The starting design was a 125-residue nanobody modeled against the archaeal small ribosomal subunit protein eS24.

Target sequence: MELEIKENNDNPLLQRKEIKLVINHENDSTPKRNQVIRDLSEQLKAKKELIIIDHLKNKYGKTETQGYAKVYSNIEALKAIETKPSMARHANLASEPKQTKKPAEEKPKEEAK

Starting nanobody: EVQLVESGGGLVQPGGSLRLSCAASGVTFDDNVMGWFRQAPGKGREFVATHLRVNGYDRTNYADSVKGRFTISRDNAGNSVYLQMNSLRAEDTAVYYCLFRIFLDPGGSRYYTYWGQGTQVTVSS

Modelled complex:
Amino acid sequence: MELEIKENNDNPLLQRKEIKLVINHENDSTPKRNQVIRDLSEQLKAKKELIIIDHLKNKYGKTETQGYAKVYSNIEALKAIETKPSMARHANLASEPKQTKKPAEEKPKEEAK
Amino acid sequence: EVQLVESGGGLVQPGGSLRLSCAASGVTFDDNVMGWFRQAPGKGREFVATHLRVNGYDRTNYADSVKGRFTISRDNAGNSVYLQMNSLRAEDTAVYYCLFRIFLDPGGSRYYTYWGQGTQVTVSS
Repeated sequence: MELEIKENNDNPLLQRKEIKLVINHENDSTPKRNQVIRDLSEQLKAKKELIIIDHLKNKYGKTETQGYAKVYSNIEALKAIETKPSMARHANLASEPKQTKKPAEEKPKEEAK
Repeated sequence: EVQLVESGGGLVQPGGSLRLSCAASGVTFDDNVMGWFRQAPGKGREFVATHLRVNGYDRTNYADSVKGRFTISRDNAGNSVYLQMNSLRAEDTAVYYCLFRIFLDPGGSRYYTYWGQGTQVTVSS
């Protein structure tokens, strides 16, 4: 899987970066959230626990997924904004080692902007 | 319809202090952000401070250039925000804009921002 950051917008009011991304996954299945979080963490040099995947949307007819992620500056900013279900979903994924396990998959309810 | 009225700008000497006020009317939202941006002549708009009220919690954040000198606060009713500016410097000269931001969904993935018309702050000897 190859992850490309299309937009990286700073939002100082919410103490986060708002990331639009595209993933090319060739002939593999839909990318898992923990793989996206790990790659974003490495590319942005950000702690995995500060990354929230808002949604991933697979493009019809292509091995391409579009996504929206939020990368917070600190854990307090994340807790002030994110819902409890969102935090719970991401807590396990952020604490996992580089080995991948069965991540929970839930679709985001709405798209930003 | 939200209206924002800024006040408290003016001329002050370096090292002096000013207190900006912003009153919001027409607001009925529980979760919101109030804060300040500024724009110096010939420059882009710059973040100054934010007072976030979300999920029953209040948080503040400041631009690095104003940390330790500026303090943002909100009145008990939550309809007004204040910016106490101490130890003012020439580079703080700008038009200061109040903002009011509401969240359009849980988790704040979508939001809407209202802006005031601005108040001039000039720091000059």

Residues are numbered sequentially along each chain, not by an antibody scheme. All structures here were computed, and the effects on binding are estimates from them that no experiment has tested.

The nanobody sat over a target loop carrying P12, L13 and L14. Its framework residues F37 and F47, with T50 of CDR2 and L99 of CDR3, surrounded L13, while N61 hydrogen-bonded to the backbone of P12. Its L52, V54 and F103 lay against I81 on a target helix, and CDR3 made hydrogen bonds to the target's strands at N11, R16, E18, D54 and K70. Each mutant was compared with its parent, the best design up to that point.

The first mutant changed three CDR3 residues: R to L at position 101, G to S at 108 and Y to R at 111. R101 had hydrogen-bonded to the target's N11, the G108 backbone to R16, and Y111 to N11 and E18. The calculation disfavored the combination. No reliable pose emerged, and although lost polar contacts are a plausible cause, no single mutation could be blamed.

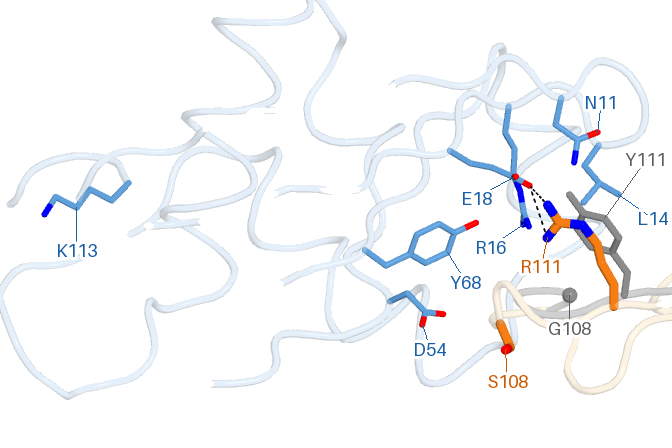
Y to R at 111 and G to S at 108 near the target's N11, R16 and E18, with old side chains gray, new ones orange and target residues blue. Here and below, any dashes link polar atoms that lie close in one sampled model; some don't hold up in repeat predictions, and the text doesn't count them.

In CDR2, N to Y at position 55 replaced a residue that only grazed the target's A80, I81 and E82. This mutant was expected to be a weaker binder. Its placement was uncertain, but a rigid aromatic ring may have fitted poorly where the target's helix ends.

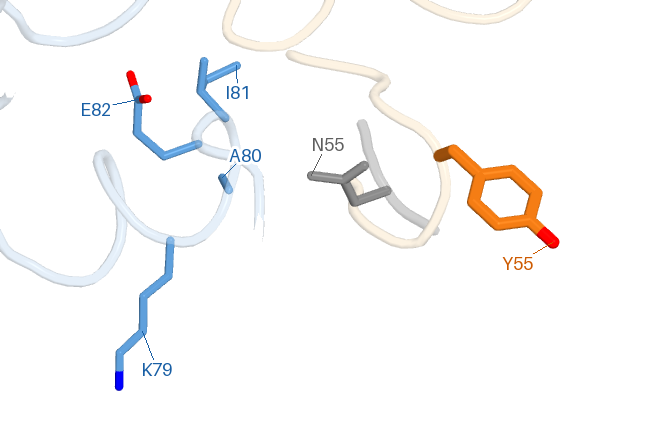
N to Y at 55 beside target residues K79 through E82.

Next came R to F at position 59, L to Y at 99 and Y to W at 111. R59 had hydrogen-bonded to the target's Q15 and rested on E76 and A77, L99 had touched L13, and Y111 had bonded to N11 and E18. By the model, this mutant was less likely to bind. It had no dependable pose, so added bulk and lost hydrogen bonds both remained possible explanations.

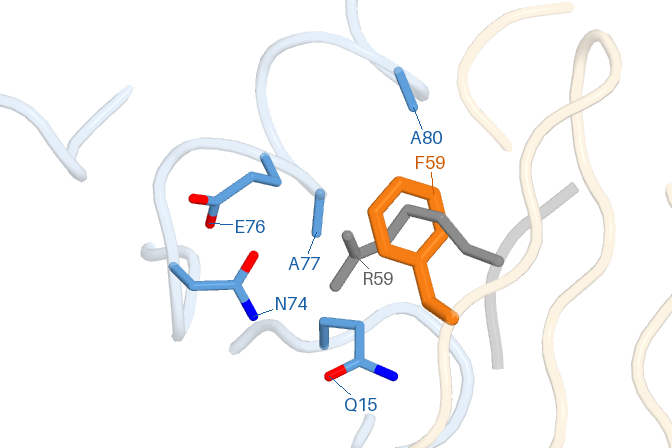
R to F at 59 near the target's Q15, E76 and A77.

Another mutant combined V to I at position 54, D to N at 105 and Y to M at 111. V54 had leaned on the target's I81 and Y111 had bonded to N11 and E18, while D105 had no persistent contact. The set was disfavored by the calculation. The model could not place it securely. Methionine lacks tyrosine's hydroxyl, though the other mutations may also have mattered.

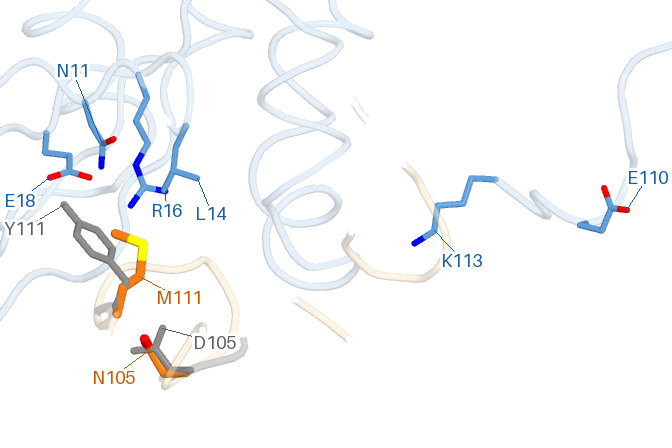
Y to M at 111 and D to N at 105, with the target's N11, R16 and E18.

L to E at position 99 put an acidic side chain where leucine had packed against the target's L13. The result was expected to be a stronger binder and became the parent. E99 still touched L13, presumably through its methylene groups. Nearby, the nanobody's V33 gained contact with L14, F37 with P12, and T50 formed a hydrogen bond to the L13 backbone, while the V54 contact with I81 and the R101 bond to N11 disappeared. The target loop may have seated better, but the contacts did not explain why glutamate helped.

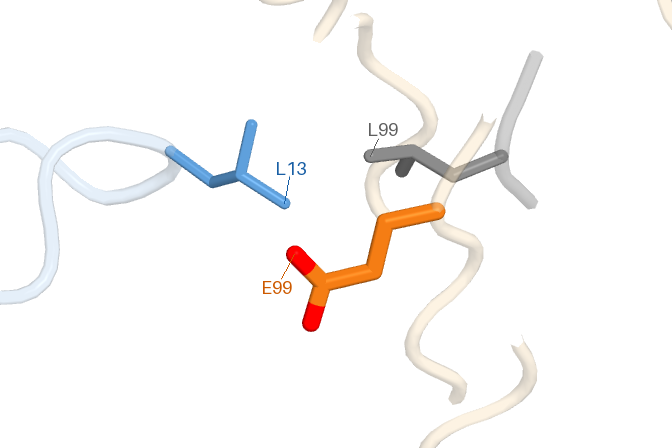
L to E at 99 next to the target's L13.

On this parent, V to I at position 33 was combined with T to R at 50 and R to W at 59. V33, in CDR1, had touched the target's L13 and L14, T50 had packed against L13 and bonded to its backbone, and R59 now only brushed E76 and A80. The model made this mutant far less likely to bind and gave no trustworthy pose. All three side chains grew, two beside L13, so crowding was a reasonable guess.

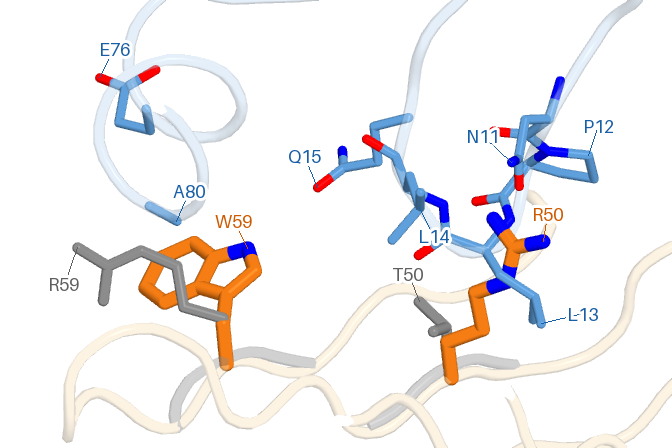
R to W at 59 and T to R at 50, overlaid on the parent's pose, with the target's L13, Q15, E76 and A80.

G to T at position 35 added a side chain to a CDR1 residue that had been just within reach of the target's L13. A much weaker binder was expected. With no settled pose the cause was uncertain, but glycine may have left the space that L13 needed.

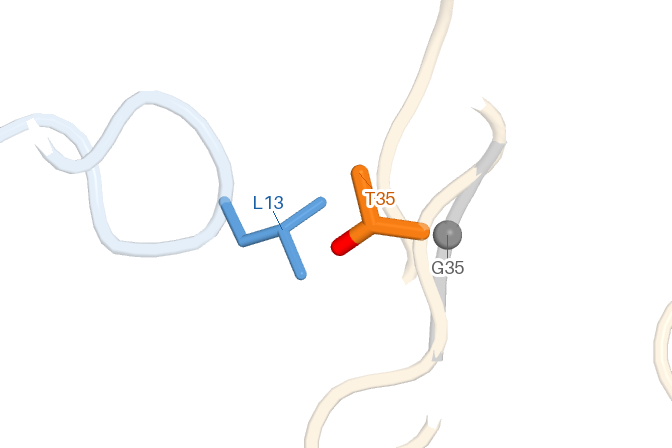
G to T at 35, overlaid on the parent's pose, beside the target's L13.

Y to F at position 111 removed only the hydroxyl from the residue that hydrogen-bonded to the target's N11 and E18. The calculation disfavored it. Although no firm pose was found, this isolated change suggested that the hydroxyl mattered, in keeping with the earlier mutants carrying R, W or M here.

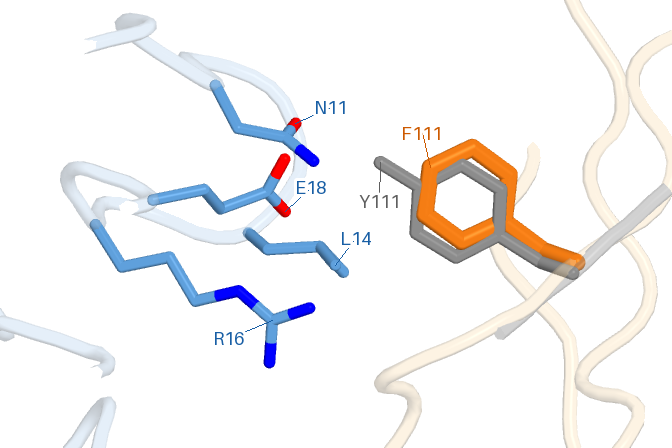
Y to F at 111 near the target's N11, L14, R16 and E18.

G to D at position 107 altered a CDR3 residue whose backbone hydrogen-bonded to the target's R16 and K70. This mutant was strongly disfavored by the calculation and could not be placed reliably. An acid might seem suited to those basic neighbors, but the existing bonds used the main chain, which a side chain could have displaced.

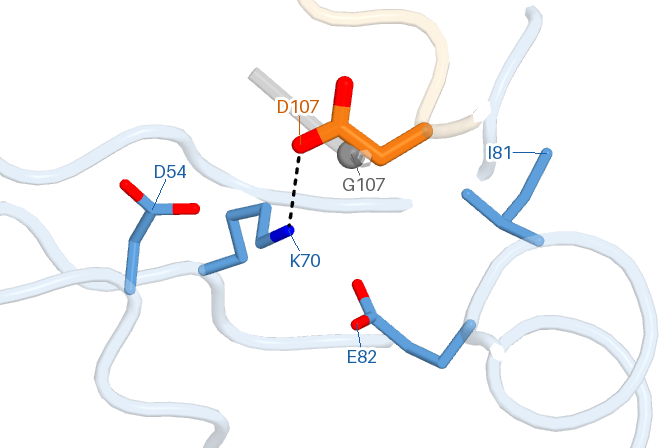
G to D at 107 among the target's D54, K70, I81 and E82.

G to T at position 107 put an uncharged side chain on that same hydrogen-bonding backbone. It was much less likely to bind, by the model, and its pose was also unresolved. Charge alone therefore seemed an inadequate explanation: the loop probably needed glycine's small size or its freedom of backbone angle.

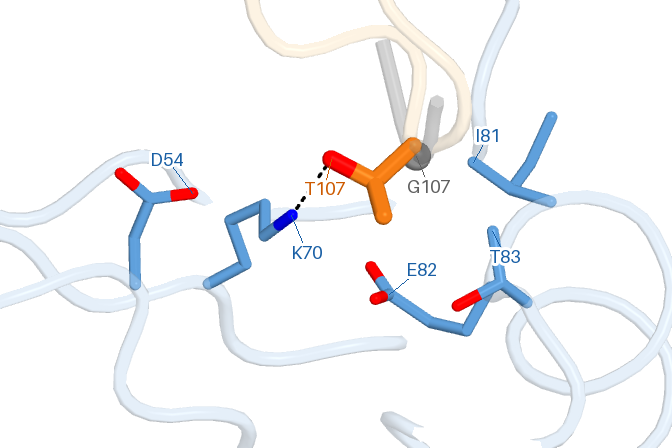
G to T at 107 among the target's D54, K70, I81 and E82.

N to R at position 55 revisited the asparagine that skimmed the target's A80, I81 and E82. The calculation strongly favored this mutant, which became the parent, carrying E99 with it. R55 hydrogen-bonded to the backbone of K79, I81 and E82. The C-terminal end of a helix exposes carbonyl oxygens, and a long, flexible, positively charged donor can cap them. That would explain why arginine suited a spot where asparagine was too short and tyrosine offered only a hydroxyl on a stiff ring.

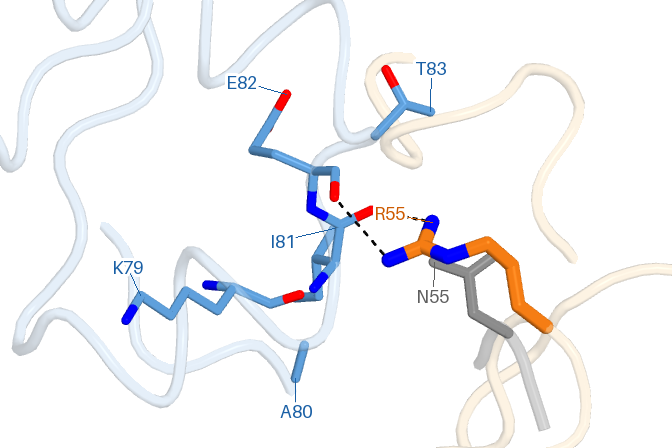
N to R at 55 beside target residues K79 through T83.

T to F at position 50 replaced the threonine that touched the target's L13 and bonded to its backbone. This was expected to be a far weaker binder. F50 packed against L13 and Q15 but could not supply the hydrogen bond. Elsewhere, the nanobody's R59 gained contact with A80, Y111 with L14, and R101 bonded to N11 again. However, R55 lost its bond to K79, G107 its bond to R16, and N61 its contact with Q15. The ring may have shifted the target unfavorably in these surroundings.

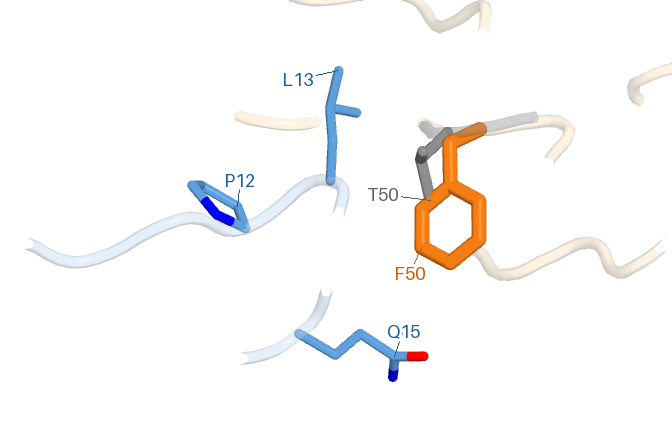
T to F at 50 with the target's P12, L13 and Q15.

T to F at position 50 was then paired with R to I at 101 and Y to R at 112. In the parent, T50 had bonded to the target's L13 backbone, both T50 and R101 had packed against L13, and Y112 had no lasting contact. By the model, the triple mutant was more likely to bind, and all three mutations were carried forward. F50 again met L13 and Q15, I101 touched L13, and R112 made no steady contact. Y111 gained L14, while V33 lost L14, N61 lost Q15 and G107 lost its bond to R16. Perhaps the compact isoleucine let L13 settle against the ring, but its effect was never separated from that of R112. The value of F50 evidently depended on its companions.

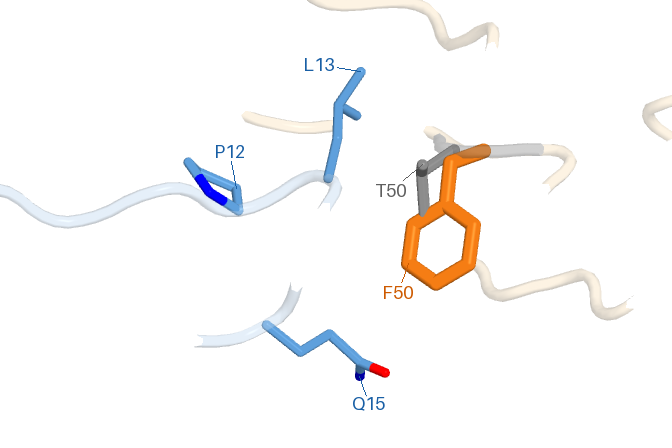
T to F at 50 in the triple mutant, with the target's P12, L13 and Q15.

I to F at position 101 enlarged a side chain that lay against the target's L13. The calculation heavily disfavored it. F101 reached both L13 and L14, but R55 lost its bond to the K79 backbone. With F50 already present, another ring may have overfilled the pocket and moved the helix end.

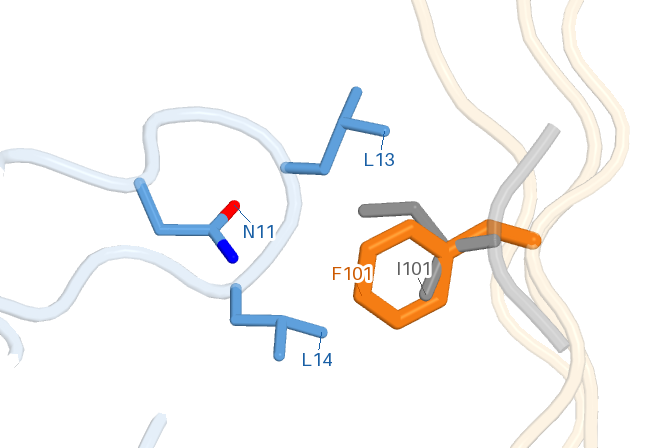
I to F at 101 near the target's N11, L13 and L14.

G to L at position 108 changed the glycine whose backbone bonded to the target's R16. The mutant was expected to be a weaker binder. L108 kept that bond and touched I81, and G107 bonded to K70, but F103 lost I81 and R55 lost its bond to K79. The leucine seemed to compete with F103 for the same surface.

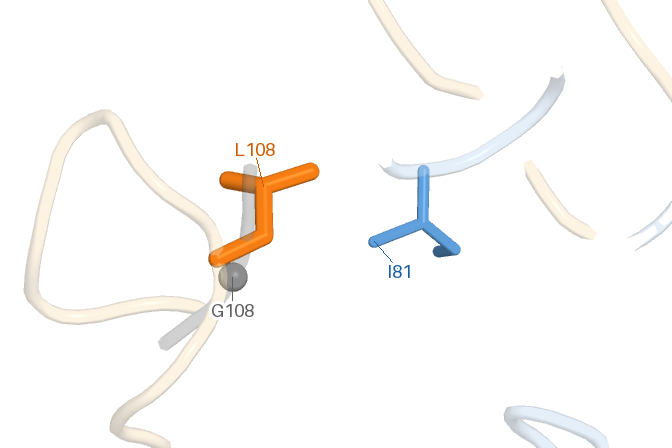
G to L at 108 next to the target's I81.

One mutant restored three starting residues: F to T at position 50, R to N at 55 and E to L at 99. F50 had touched the target's L13 and Q15, R55 had bonded to the backbone from K79 through E82, and E99 had touched L13. The model judged it less likely to bind. T50 regained its bond to L13 and L99 packed there, but N55 made only glancing contact. V33 traded L13 for L14, I101 gained L14, and N61 regained Q15. Losing the helix cap probably contributed, although this mutant did not isolate it.

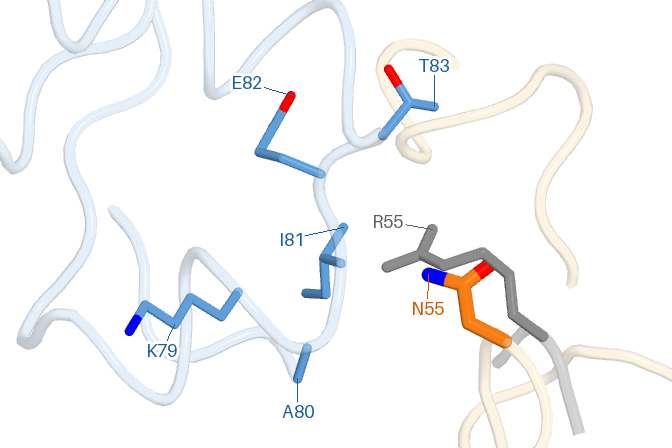
R to N at 55 beside target residues K79 through T83.

E to L at position 99 was also made alone, replacing the glutamate against the target's L13. It was disfavored by the calculation. L99 touched L13 just as E99 had, so the contacts left the preference unexplained, though it had now appeared in both directions and in different parents.

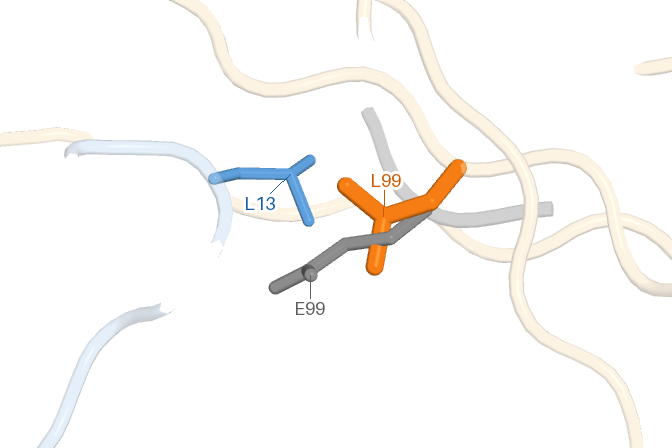
E to L at 99 next to the target's L13.

The best design overall carried F50, R55, E99, I101 and R112. It had a confidently modeled interface and was expected to be a much stronger binder than the starting nanobody.

Final nanobody: EVQLVESGGGLVQPGGSLRLSCAASGVTFDDNVMGWFRQAPGKGREFVAFHLRVRGYDRTNYADSVKGRFTISRDNAGNSVYLQMNSLRAEDTAVYYCEFIIFLDPGGSRYRTYWGQGTQVTVSS

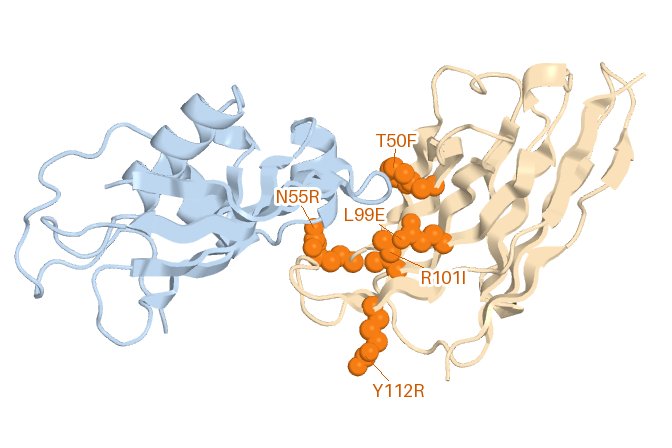
The whole final complex, with the target pale blue, the nanobody pale orange and the side chains that differ from the start as orange spheres.

Taken together, the predictions favored a snug, mostly nonpolar pocket for the target's L13, lined by the nanobody's V33, F37, F47, F50 and I101, with glutamate preferred to leucine at 99. F50 was favored only in the company of I101 and R112. At the target's helix end, they favored a long, cationic donor at 55 for the backbone of K79 through E82, with L52 and F103 covering I81. Along the strands, they favored tyrosine with its hydroxyl at 111 for N11 and E18, and the best design retained the bonds from R59 to Q15, G108 to R16, and S109 to D54 and K70. The changes to avoid, by these predictions, were aromatic rings at 55 or 101, loss of the hydroxyl at 111, and side chains in place of the glycines at 35, 107 and 108.